Reworking a minibinder against a PemK/MazF family toxin, one mutant at a time

The target was a PemK/MazF family toxin from a type II toxin-antitoxin system; toxins of this family typically cut RNA, and a partner antitoxin keeps them in check. The binder was a minibinder, a small protein of four helices. Every structure and every outcome described here was computed, and nothing was measured in a laboratory.

Target sequence: MNQPFPRRGEVWLADLPGDKVRPIVVMTRGTVIRYLHSVVAAPVTSTVRDIPSEVALTIEEGLLHNSAANFDNLQLVSRSRLIRRVGALSEAKIAEACRALRFSVAC

Starting binder sequence: DEERRRDREKARRLAEILRGKDPDDIVDFMALFGNLTSGDSNSISEESRKEALRMLEEAKKKFFENDPEGFELLADYVRRRRFQ

Here is the predicted structure of the unmutated complex.
Amino acid sequence: MNQPFPRRGEVWLADLPGDKVRPIVVMTRGTVIRYLHSVVAAPVTSTVRDIPSEVALTIEEGLLHNSAANFDNLQLVSRSRLIRRVGALSEAKIAEACRALRFSVAC
Amino acid sequence: DEERRRDREKARRLAEILRGKDPDDIVDFMALFGNLTSGDSNSISEESRKEALRMLEEAKKKFFENDPEGFELLADYVRRRRFQ
Repeated sequence: MNQPFPRRGEVWLADLPGDKVRPIVVMTRGTVIRYLHSVVAAPVTSTVRDIPSEVALTIEEGLLHNSAANFDNLQLVSRSRLIRRVGALSEAKIAEACRALRFSVAC
Repeated sequence: DEERRRDREKARRLAEILRGKDPDDIVDFMALFGNLTSGDSNSISEESRKEALRMLEEAKKKFFENDPEGFELLADYVRRRRFQ
């Protein structure tokens, strides 16, 4: 029953291949995730660069420190690697994420 | 050099193609294409795969109608990002 079903805008701890456990921001919509085993996600880093391809995250999104979601490093993350949900972005932050994604892809 | 020049040209063309596109459609394409072109051990069921393929074909039509270069540019971006 309680298998994680991530939703767009949620922040999850994930076990990334070749990396340590870190938070990620889910960008894939639930209507698509249902048929897939992996989601498109932006990894979260504590090294904040304040650039257009990053979205600032704080305790409001479930982080312990000032952090940034890095849309220059979008990844496919298997649902089986999602450990637990720690927060979610507001609608305003999701809009920022969409702008950062568009900027990142165009660069 | 040549590599940097080609990368800038690809970025400009991709930016033009994505202008005005719904970010949700961009993410949908990336997720569908990425999952369906990856070969891994925990693949989805055949029924889910059929649905994902149908959704990808609809996304290609909606997103890249009359723009096969656009499809290839975004597909190439997705392939590169899978191997960070």

In its modelled pose, the starting design laid helix 2 across the centre of the site. At one end of that helix, the binder's Asp24, Asp25 and Asp28 formed salt bridges with the target's Arg29, and Asp24 also reached the target's Arg8. At the other end, the binder's Asn35 hydrogen-bonded to the target's His37 and Ser38. Helix 1 set Leu14, Ala15 and Leu18 against the target's Val105 and Ala106, near the end of its chain. Helix 3 covered the target's Tyr35, and helix 4 added Tyr77 against Val105 and Arg81 near Asp72.

Each mutant below carried one or more edits to the running best, the strongest design so far by prediction. A mutant replaced it only if it was predicted to do better. After reading the edits, pause and guess.

The first mutant was p.Ala11Ile + p.Asn42His + p.Gln84Leu. Ala11, on helix 1, only grazed the target's Ala106 and Cys107. Asn42, in the loop after helix 2, had no steady contact, and Gln84, the last binder residue, brushed Asn73 and Gln75. Due to these edits, the interaction was predicted to be undisturbed, and the running best stayed as it was. Ile11 now rested on Cys107, while His42 and Leu84 changed nothing notable. All three positions lie at the margin of the interface, which probably explains the small effect.

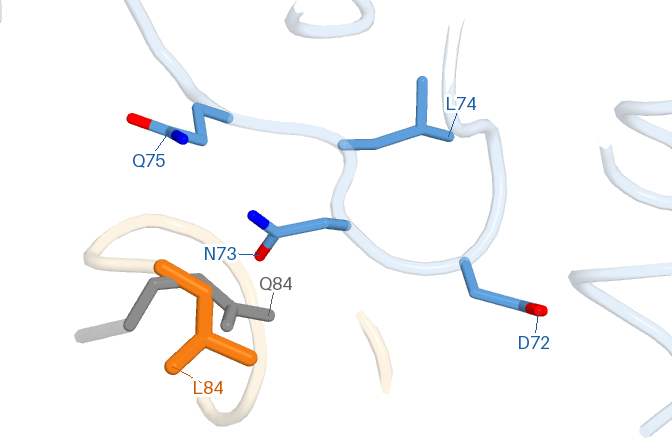
Close-up of p.Gln84Leu beside the target's Asp72, Asn73, Leu74 and Gln75, with the old side chain in gray, the new one in orange and the target's residues in blue. Each close-up shows one of several predicted models, with close polar atoms joined by dashes; the text counts only contacts that most of the models share.

Next came p.Ala11Val + p.Ala31Gln + p.Asn35Met + p.Ile44Met. Ala31, on helix 2, sat against the target's Thr28. Asn35 lay over Leu36, His37 and Ser38 and hydrogen-bonded to the latter two. Ile44, in the loop before helix 3, covered Leu36 and His37. Once this mutant was considered, binding was expected to decrease greatly relative to the running best, which was kept. The model gave no pose reliable enough to read new contacts from. One likely factor is that methionine's side chain cannot replace asparagine's hydrogen bonds, though the four edits were not separated.

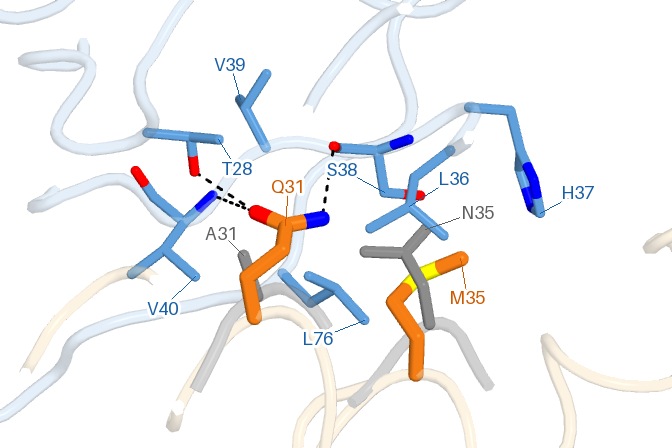
Close-up of p.Ala31Gln and p.Asn35Met, with the target's Thr28, Leu36, His37, Ser38, Val39, Val40 and Leu76.

The following mutant had a single edit, p.Arg81Asn, on helix 4. Arg81 used its side chain to hydrogen-bond to the backbone of the target's Asp72. With p.Arg81Asn in place, the binder was predicted to match the running best, which did not change. The shorter Asn81 made no steady contact with the target, so the lost hydrogen bond was apparently worth little.

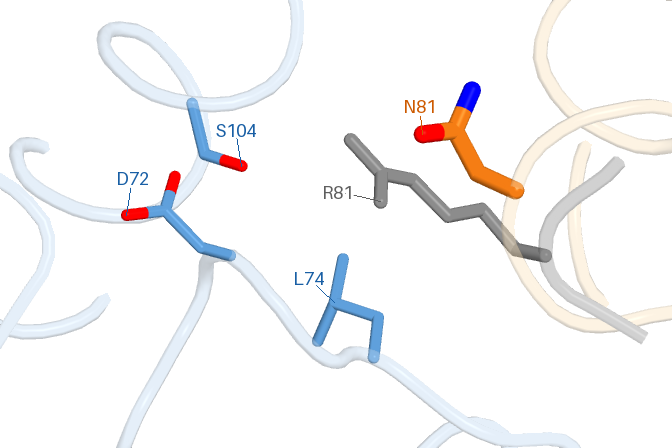
Close-up of p.Arg81Asn, with the target's Asp72, Leu74 and Ser104.

Then p.Leu18Lys + p.Ile26Leu + p.Glu51Asp was tried. Leu18, on helix 1, lay against the target's Val105. Ile26, on helix 2, skimmed Leu101, and Glu51, on helix 3, rested on Tyr35. Should these edits be adopted, the target was expected to be held more weakly, so the running best remained. Lys18 merely skimmed Leu101 and Arg102, while Leu26 and Asp51 kept the old contacts. Leu14 and Ala15 lost their hold on Val105 and Ala106, although Met30 gained Leu74. A charged lysine in a greasy spot is the likeliest cause, but the edits came together.

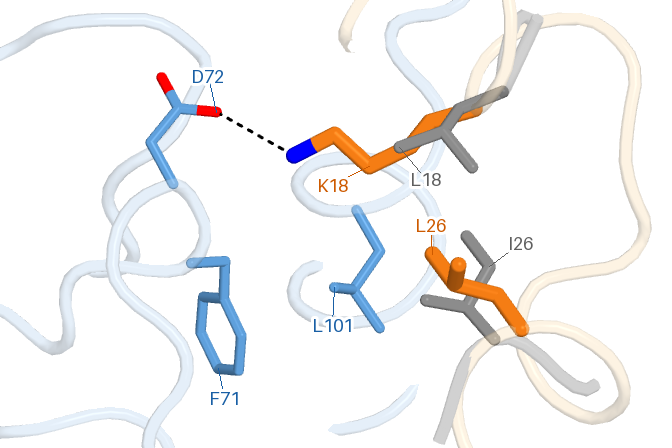
Close-up of p.Leu18Lys and p.Ile26Leu, with the old binder laid onto the new pose and the target's Phe71, Asp72 and Leu101 shown.

Another mutant combined p.Leu32Ile + p.Ala52Trp + p.Arg82Gln. Leu32, on helix 2, nestled against the target's Val32 and Leu36. Ala52, on helix 3, only grazed Tyr35 and Leu36, and Arg82, on helix 4, lay along Leu76. Due to these edits, the interaction was predicted to be badly undermined, and the running best stood. Trp52 did settle on Leu36, but Ile32 and Gln82 were left with glancing contacts, and Ser48 came away from Tyr35. The bulk of tryptophan may have crowded its neighbours, though the mutant cannot prove it.

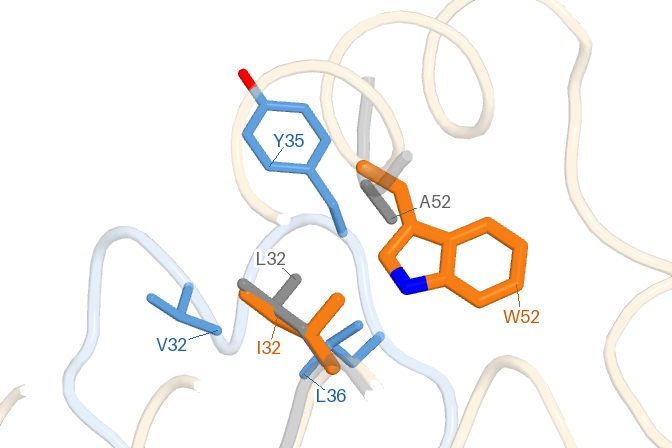
Close-up of p.Ala52Trp and p.Leu32Ile, with the target's Val32, Tyr35 and Leu36.

A lone edit followed, p.Asp40Ser, in the loop after helix 2, where Asp40 lay against the target's His37. Once the p.Asp40Ser mutant was considered, binding was expected to stay level with the running best, which was retained. The smaller Ser40 had no steady contact, which suggests that the aspartate's touch on His37 contributed little.

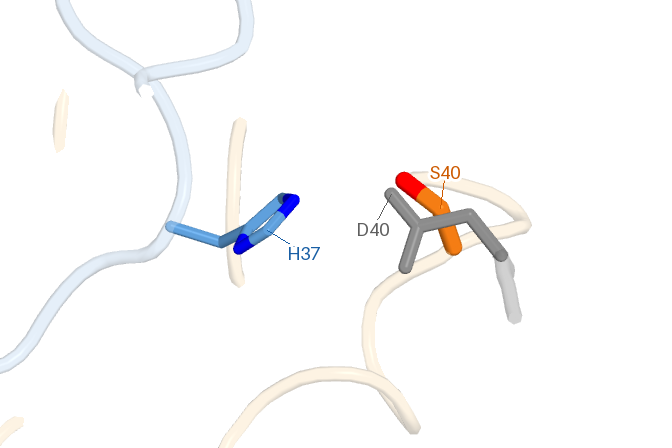
Close-up of p.Asp40Ser, with the target's His37.

The next mutant was p.Leu18Arg + p.Asn35Leu + p.Ile44Leu + p.Tyr77Phe. Leu18 touched the target's Val105, as did Tyr77 from helix 4. Asn35 held His37 and Ser38 through hydrogen bonds, and Ile44 covered Leu36 and His37. With these edits in place, the binder was predicted to underperform the running best by a wide margin, and it was set aside. No trustworthy pose emerged, so the new contacts are unknown. Leucine at 35 cannot hydrogen-bond through its side chain, a plausible contributor among four untested separately.

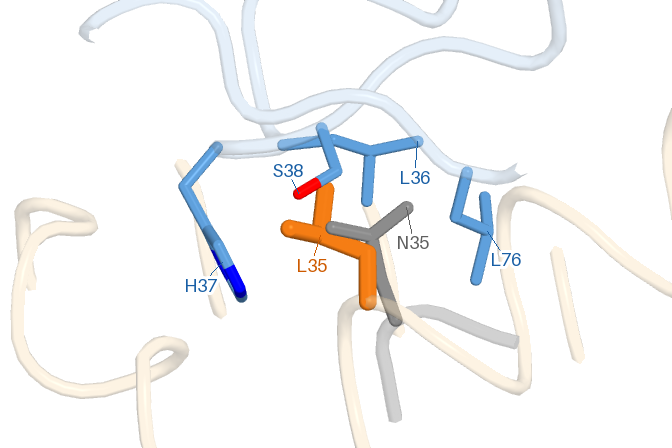
Close-up of p.Asn35Leu, with the mutant laid onto the earlier design's pose and the target's Leu36, His37, Ser38 and Leu76 shown.

Then came p.Asp24Ala alone, near the start of helix 2. Asp24 formed salt bridges with the target's Arg8 and Arg29 and lay against Arg29. Should p.Asp24Ala be adopted, the target was expected to be held more tightly, and this mutant became the running best. Ala24 still rested on Arg29, and Asp28 gained a side-chain hydrogen bond to that residue's backbone. Losing two salt bridges would not normally help, and the contacts explain the gain only in part. Perhaps the nearby Asp25 and Asp28 already supplied enough negative charge for Arg29.

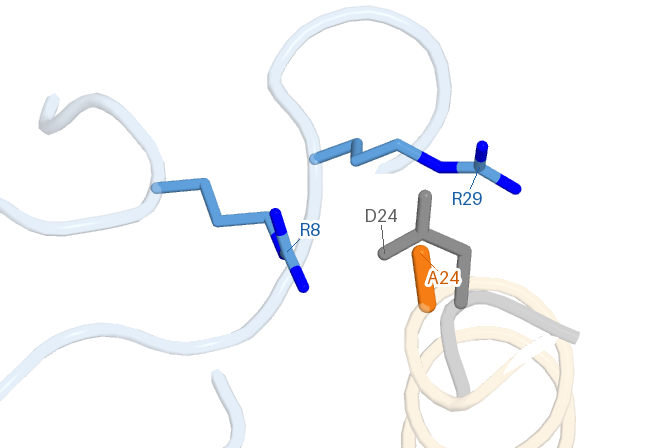
Close-up of p.Asp24Ala, with the target's Arg8 and Arg29.

On that background, p.Ala11Trp + p.Ile44Tyr + p.Ser48Tyr was tested. Ala11 skimmed the target's Val105, Ala106 and Cys107, Ile44 covered Leu36 and His37, and Ser48, on helix 3, sat on Tyr35. Due to these edits, the interaction was predicted to be undermined, so the running best was unchanged. Tyr44 added a hydrogen bond to the backbone of His37, Tyr48 stayed on Tyr35, and Leu32 gained Leu36. Yet Trp11 only grazed Val105, and hydrogen bonds from Leu18 to Arg102 and from Arg81 to Asp72 disappeared. Three bulky aromatic side chains may have disturbed the fit elsewhere.

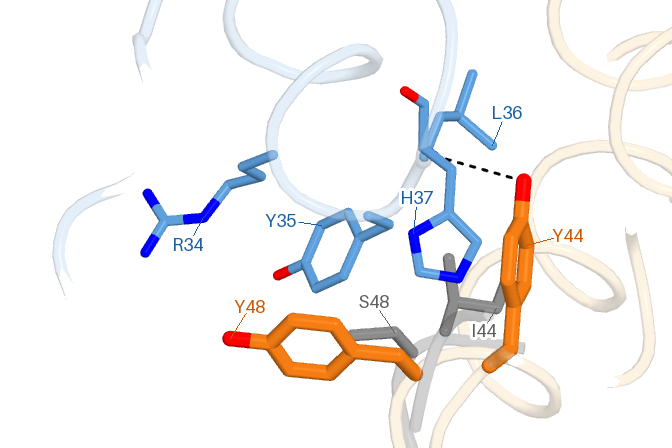
Close-up of p.Ile44Tyr and p.Ser48Tyr, with the target's Arg34, Tyr35, Leu36 and His37.

The mutant after that was p.Ser48Asn + p.Ala59Arg + p.Phe83Leu. Ser48 sat on the target's Tyr35, Ala59, also on helix 3, had no steady contact, and Phe83, on helix 4, covered Gln75 and Leu76. Once these edits were considered, binding was expected to increase relative to the running best, and the mutant took its place. Asn48 kept Tyr35, Leu83 moved to Leu74 and Gln75, and Leu32 gained Leu36. Arg59 came near Arg29, a pairing of like charges that should not help by itself. The contacts do not show which edit mattered.

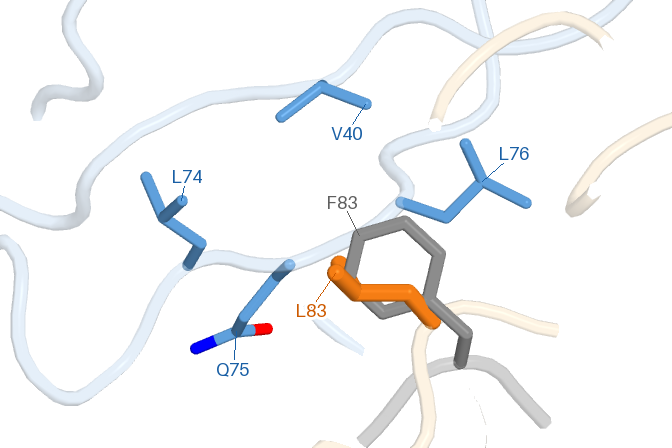
Close-up of p.Phe83Leu, with the target's Val40, Leu74, Gln75 and Leu76.

A single edit on helix 3, p.Glu51Met, was next. Glu51 lay against the target's Tyr35. With p.Glu51Met in place, the binder was predicted to match the running best, which was not replaced. Met51 rested on the same tyrosine, so the lost charge seemed to matter little there.

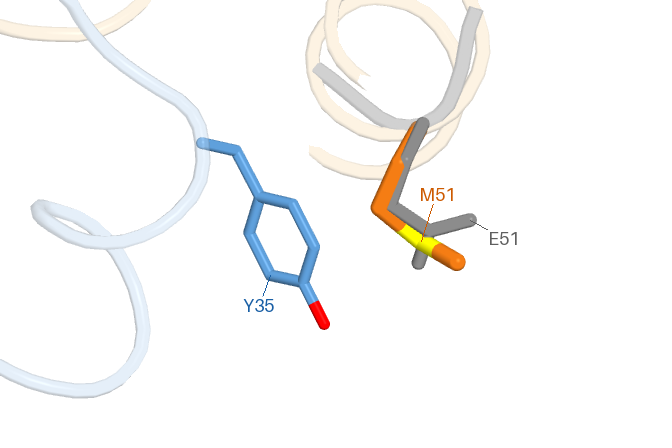
Close-up of p.Glu51Met, with the target's Tyr35.

Then p.Ile44Glu + p.Arg81Val + p.Gln84Leu was modelled. Ile44 lay on the target's Leu36, Arg81 hydrogen-bonded to the backbone of Asp72, and Gln84 grazed Leu76. Should these edits be adopted, the target was expected to be held more weakly, and the running best was kept. Glu44 left Leu36 and merely brushed Gln3, Val81 found Leu74, and Leu84 grazed Asn73. Putting a charge where a greasy side chain had met Leu36 is the likeliest fault, though not an isolated one.

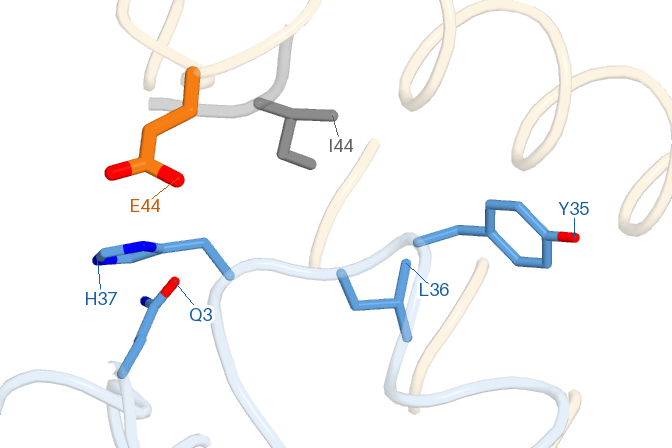
Close-up of p.Ile44Glu, with the target's Gln3, Tyr35, Leu36 and His37.

The next combination was p.Leu18Asn + p.Pro23Lys + p.Asn35Leu + p.Tyr77Arg. Leu18 hydrogen-bonded through its backbone to the target's Arg102, and Pro23, at the start of helix 2, rested on Cys98 and Arg102. Asn35 bonded to the backbone of His37 and Ser38, and Tyr77 lay on Val105. Due to these edits, the interaction was predicted to be severely undermined, and the running best held its place. Again no dependable pose was available. Lys23 would have brought positive charge towards Arg102, one possible problem among several.

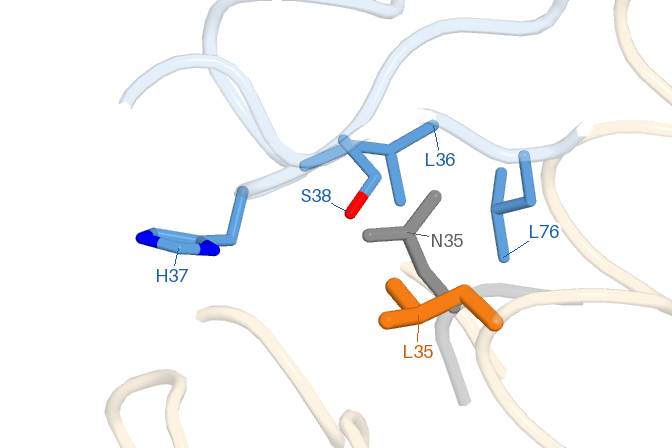
Close-up of p.Asn35Leu, with the target's Leu36, His37, Ser38 and Leu76.

Position 35 changed again in p.Ala11Phe + p.Asn35Arg + p.Arg81Leu. Ala11 skimmed the end of the target's chain, Asn35 held His37 and Ser38, and Arg81 held Asp72. Once this mutant was considered, binding was expected to decrease relative to the running best, which stayed. Arg35 did hydrogen-bond to Ser38 and the backbone of Leu36, Phe11 met Cys107, Leu81 met Leu74, and Tyr77 bonded to Ser104. However, Ala31 lost Thr28 and Ser43 lost His37. The much larger arginine may have fitted less well than asparagine.

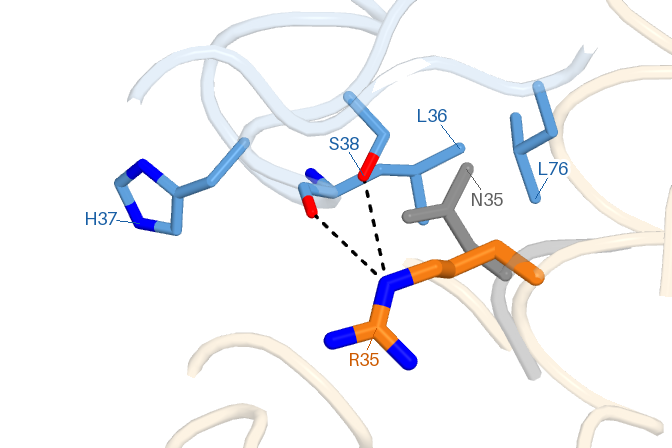
Close-up of p.Asn35Arg, with the target's Leu36, His37, Ser38 and Leu76.

Another mutant joined p.Asp1Ser + p.Lys21Trp + p.Phe33Tyr + p.Glu51Met. Asp1 and Phe33 had no steady contact with the target. Lys21, in the loop after helix 1, hydrogen-bonded through its backbone to Arg102, and Glu51 lay on Tyr35. With these edits in place, the binder was predicted to outperform the running best, and it became the new one. The listed contacts were all kept, with Trp21 making the same backbone bond and Met51 on the same tyrosine, so they do not explain the gain. Removing lysine's positive charge near Arg102 may have helped.

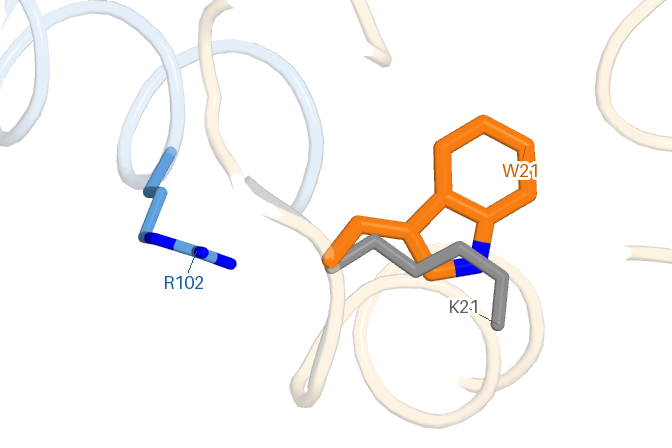
Close-up of p.Lys21Trp, with the target's Arg102.

Last came p.Ala11Arg, where Ala11 skimmed the target's Val105, Ala106 and Cys107. Should p.Ala11Arg be adopted, the target was expected to be held equally tightly, and the running best was left alone. Arg11 rested on Cys107 and hydrogen-bonded to its backbone, yet no gain was predicted, perhaps because this is the fringe of the site.

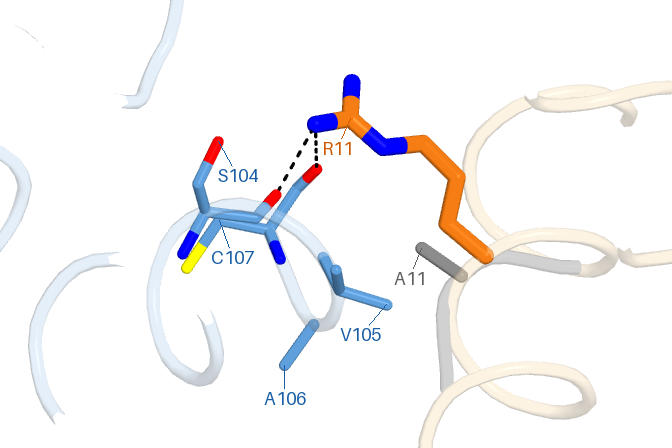
Close-up of p.Ala11Arg, with the target's Ser104, Val105, Ala106 and Cys107.

The overall best was therefore the mutant with Trp21 and Met51, which also carried Ala24, Asn48, Arg59, Leu83, Ser1 and Tyr33. It was predicted to bind far better than the starting design.

Final binder sequence: SEERRRDREKARRLAEILRGWDPADIVDFMALYGNLTSGDSNSISEENRKMALRMLEERKKKFFENDPEGFELLADYVRRRRLQ

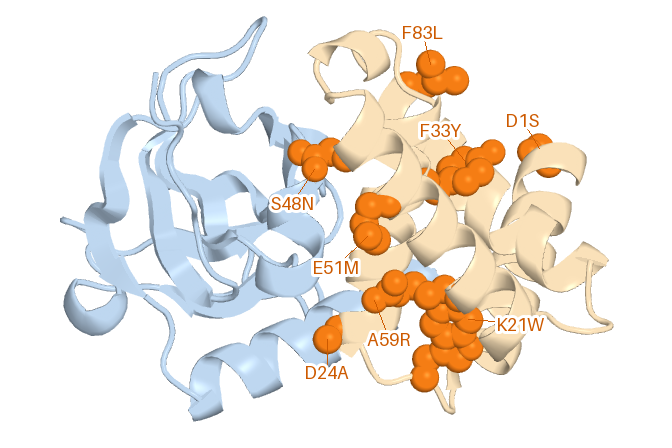
The whole final complex, with the target in pale blue, the binder in pale orange and the side chains that differ from the start as orange spheres.

What, then, does this target want from a binder? The predictions favor a helix 2 that keeps Asn35, a compact polar residue able to hydrogen-bond at His37 and Ser38. Methionine, leucine and arginine there all appeared in weaker mutants, though always beside other edits. Near Arg29, they favor the acids Asp25 and Asp28 but a small alanine at 24, the one gain traced to a single edit.

Greasy side chains suit Leu18 near Val105, Leu32 against Val32 and Leu36, and Ile44 beside Leu36 and His37. Every replacement tried at these positions came in a weaker mutant, so leaving them alone is the cautious choice. The same caution covers Pro23 and Tyr77. Facing Tyr35, asparagine at 48 and methionine at 51 are compatible with strong predicted binding. Trp21 and Leu83 also came with gains, but their own shares are unknown.

Positions 11, 40 and 81 offer little to win: single edits at each left the prediction level, even when a contact was gained or lost. What to avoid, as far as these grouped edits can show, is charge in the greasy patches, added positive charge near Arg102, and large side chains forced into close-fitting places such as position 52.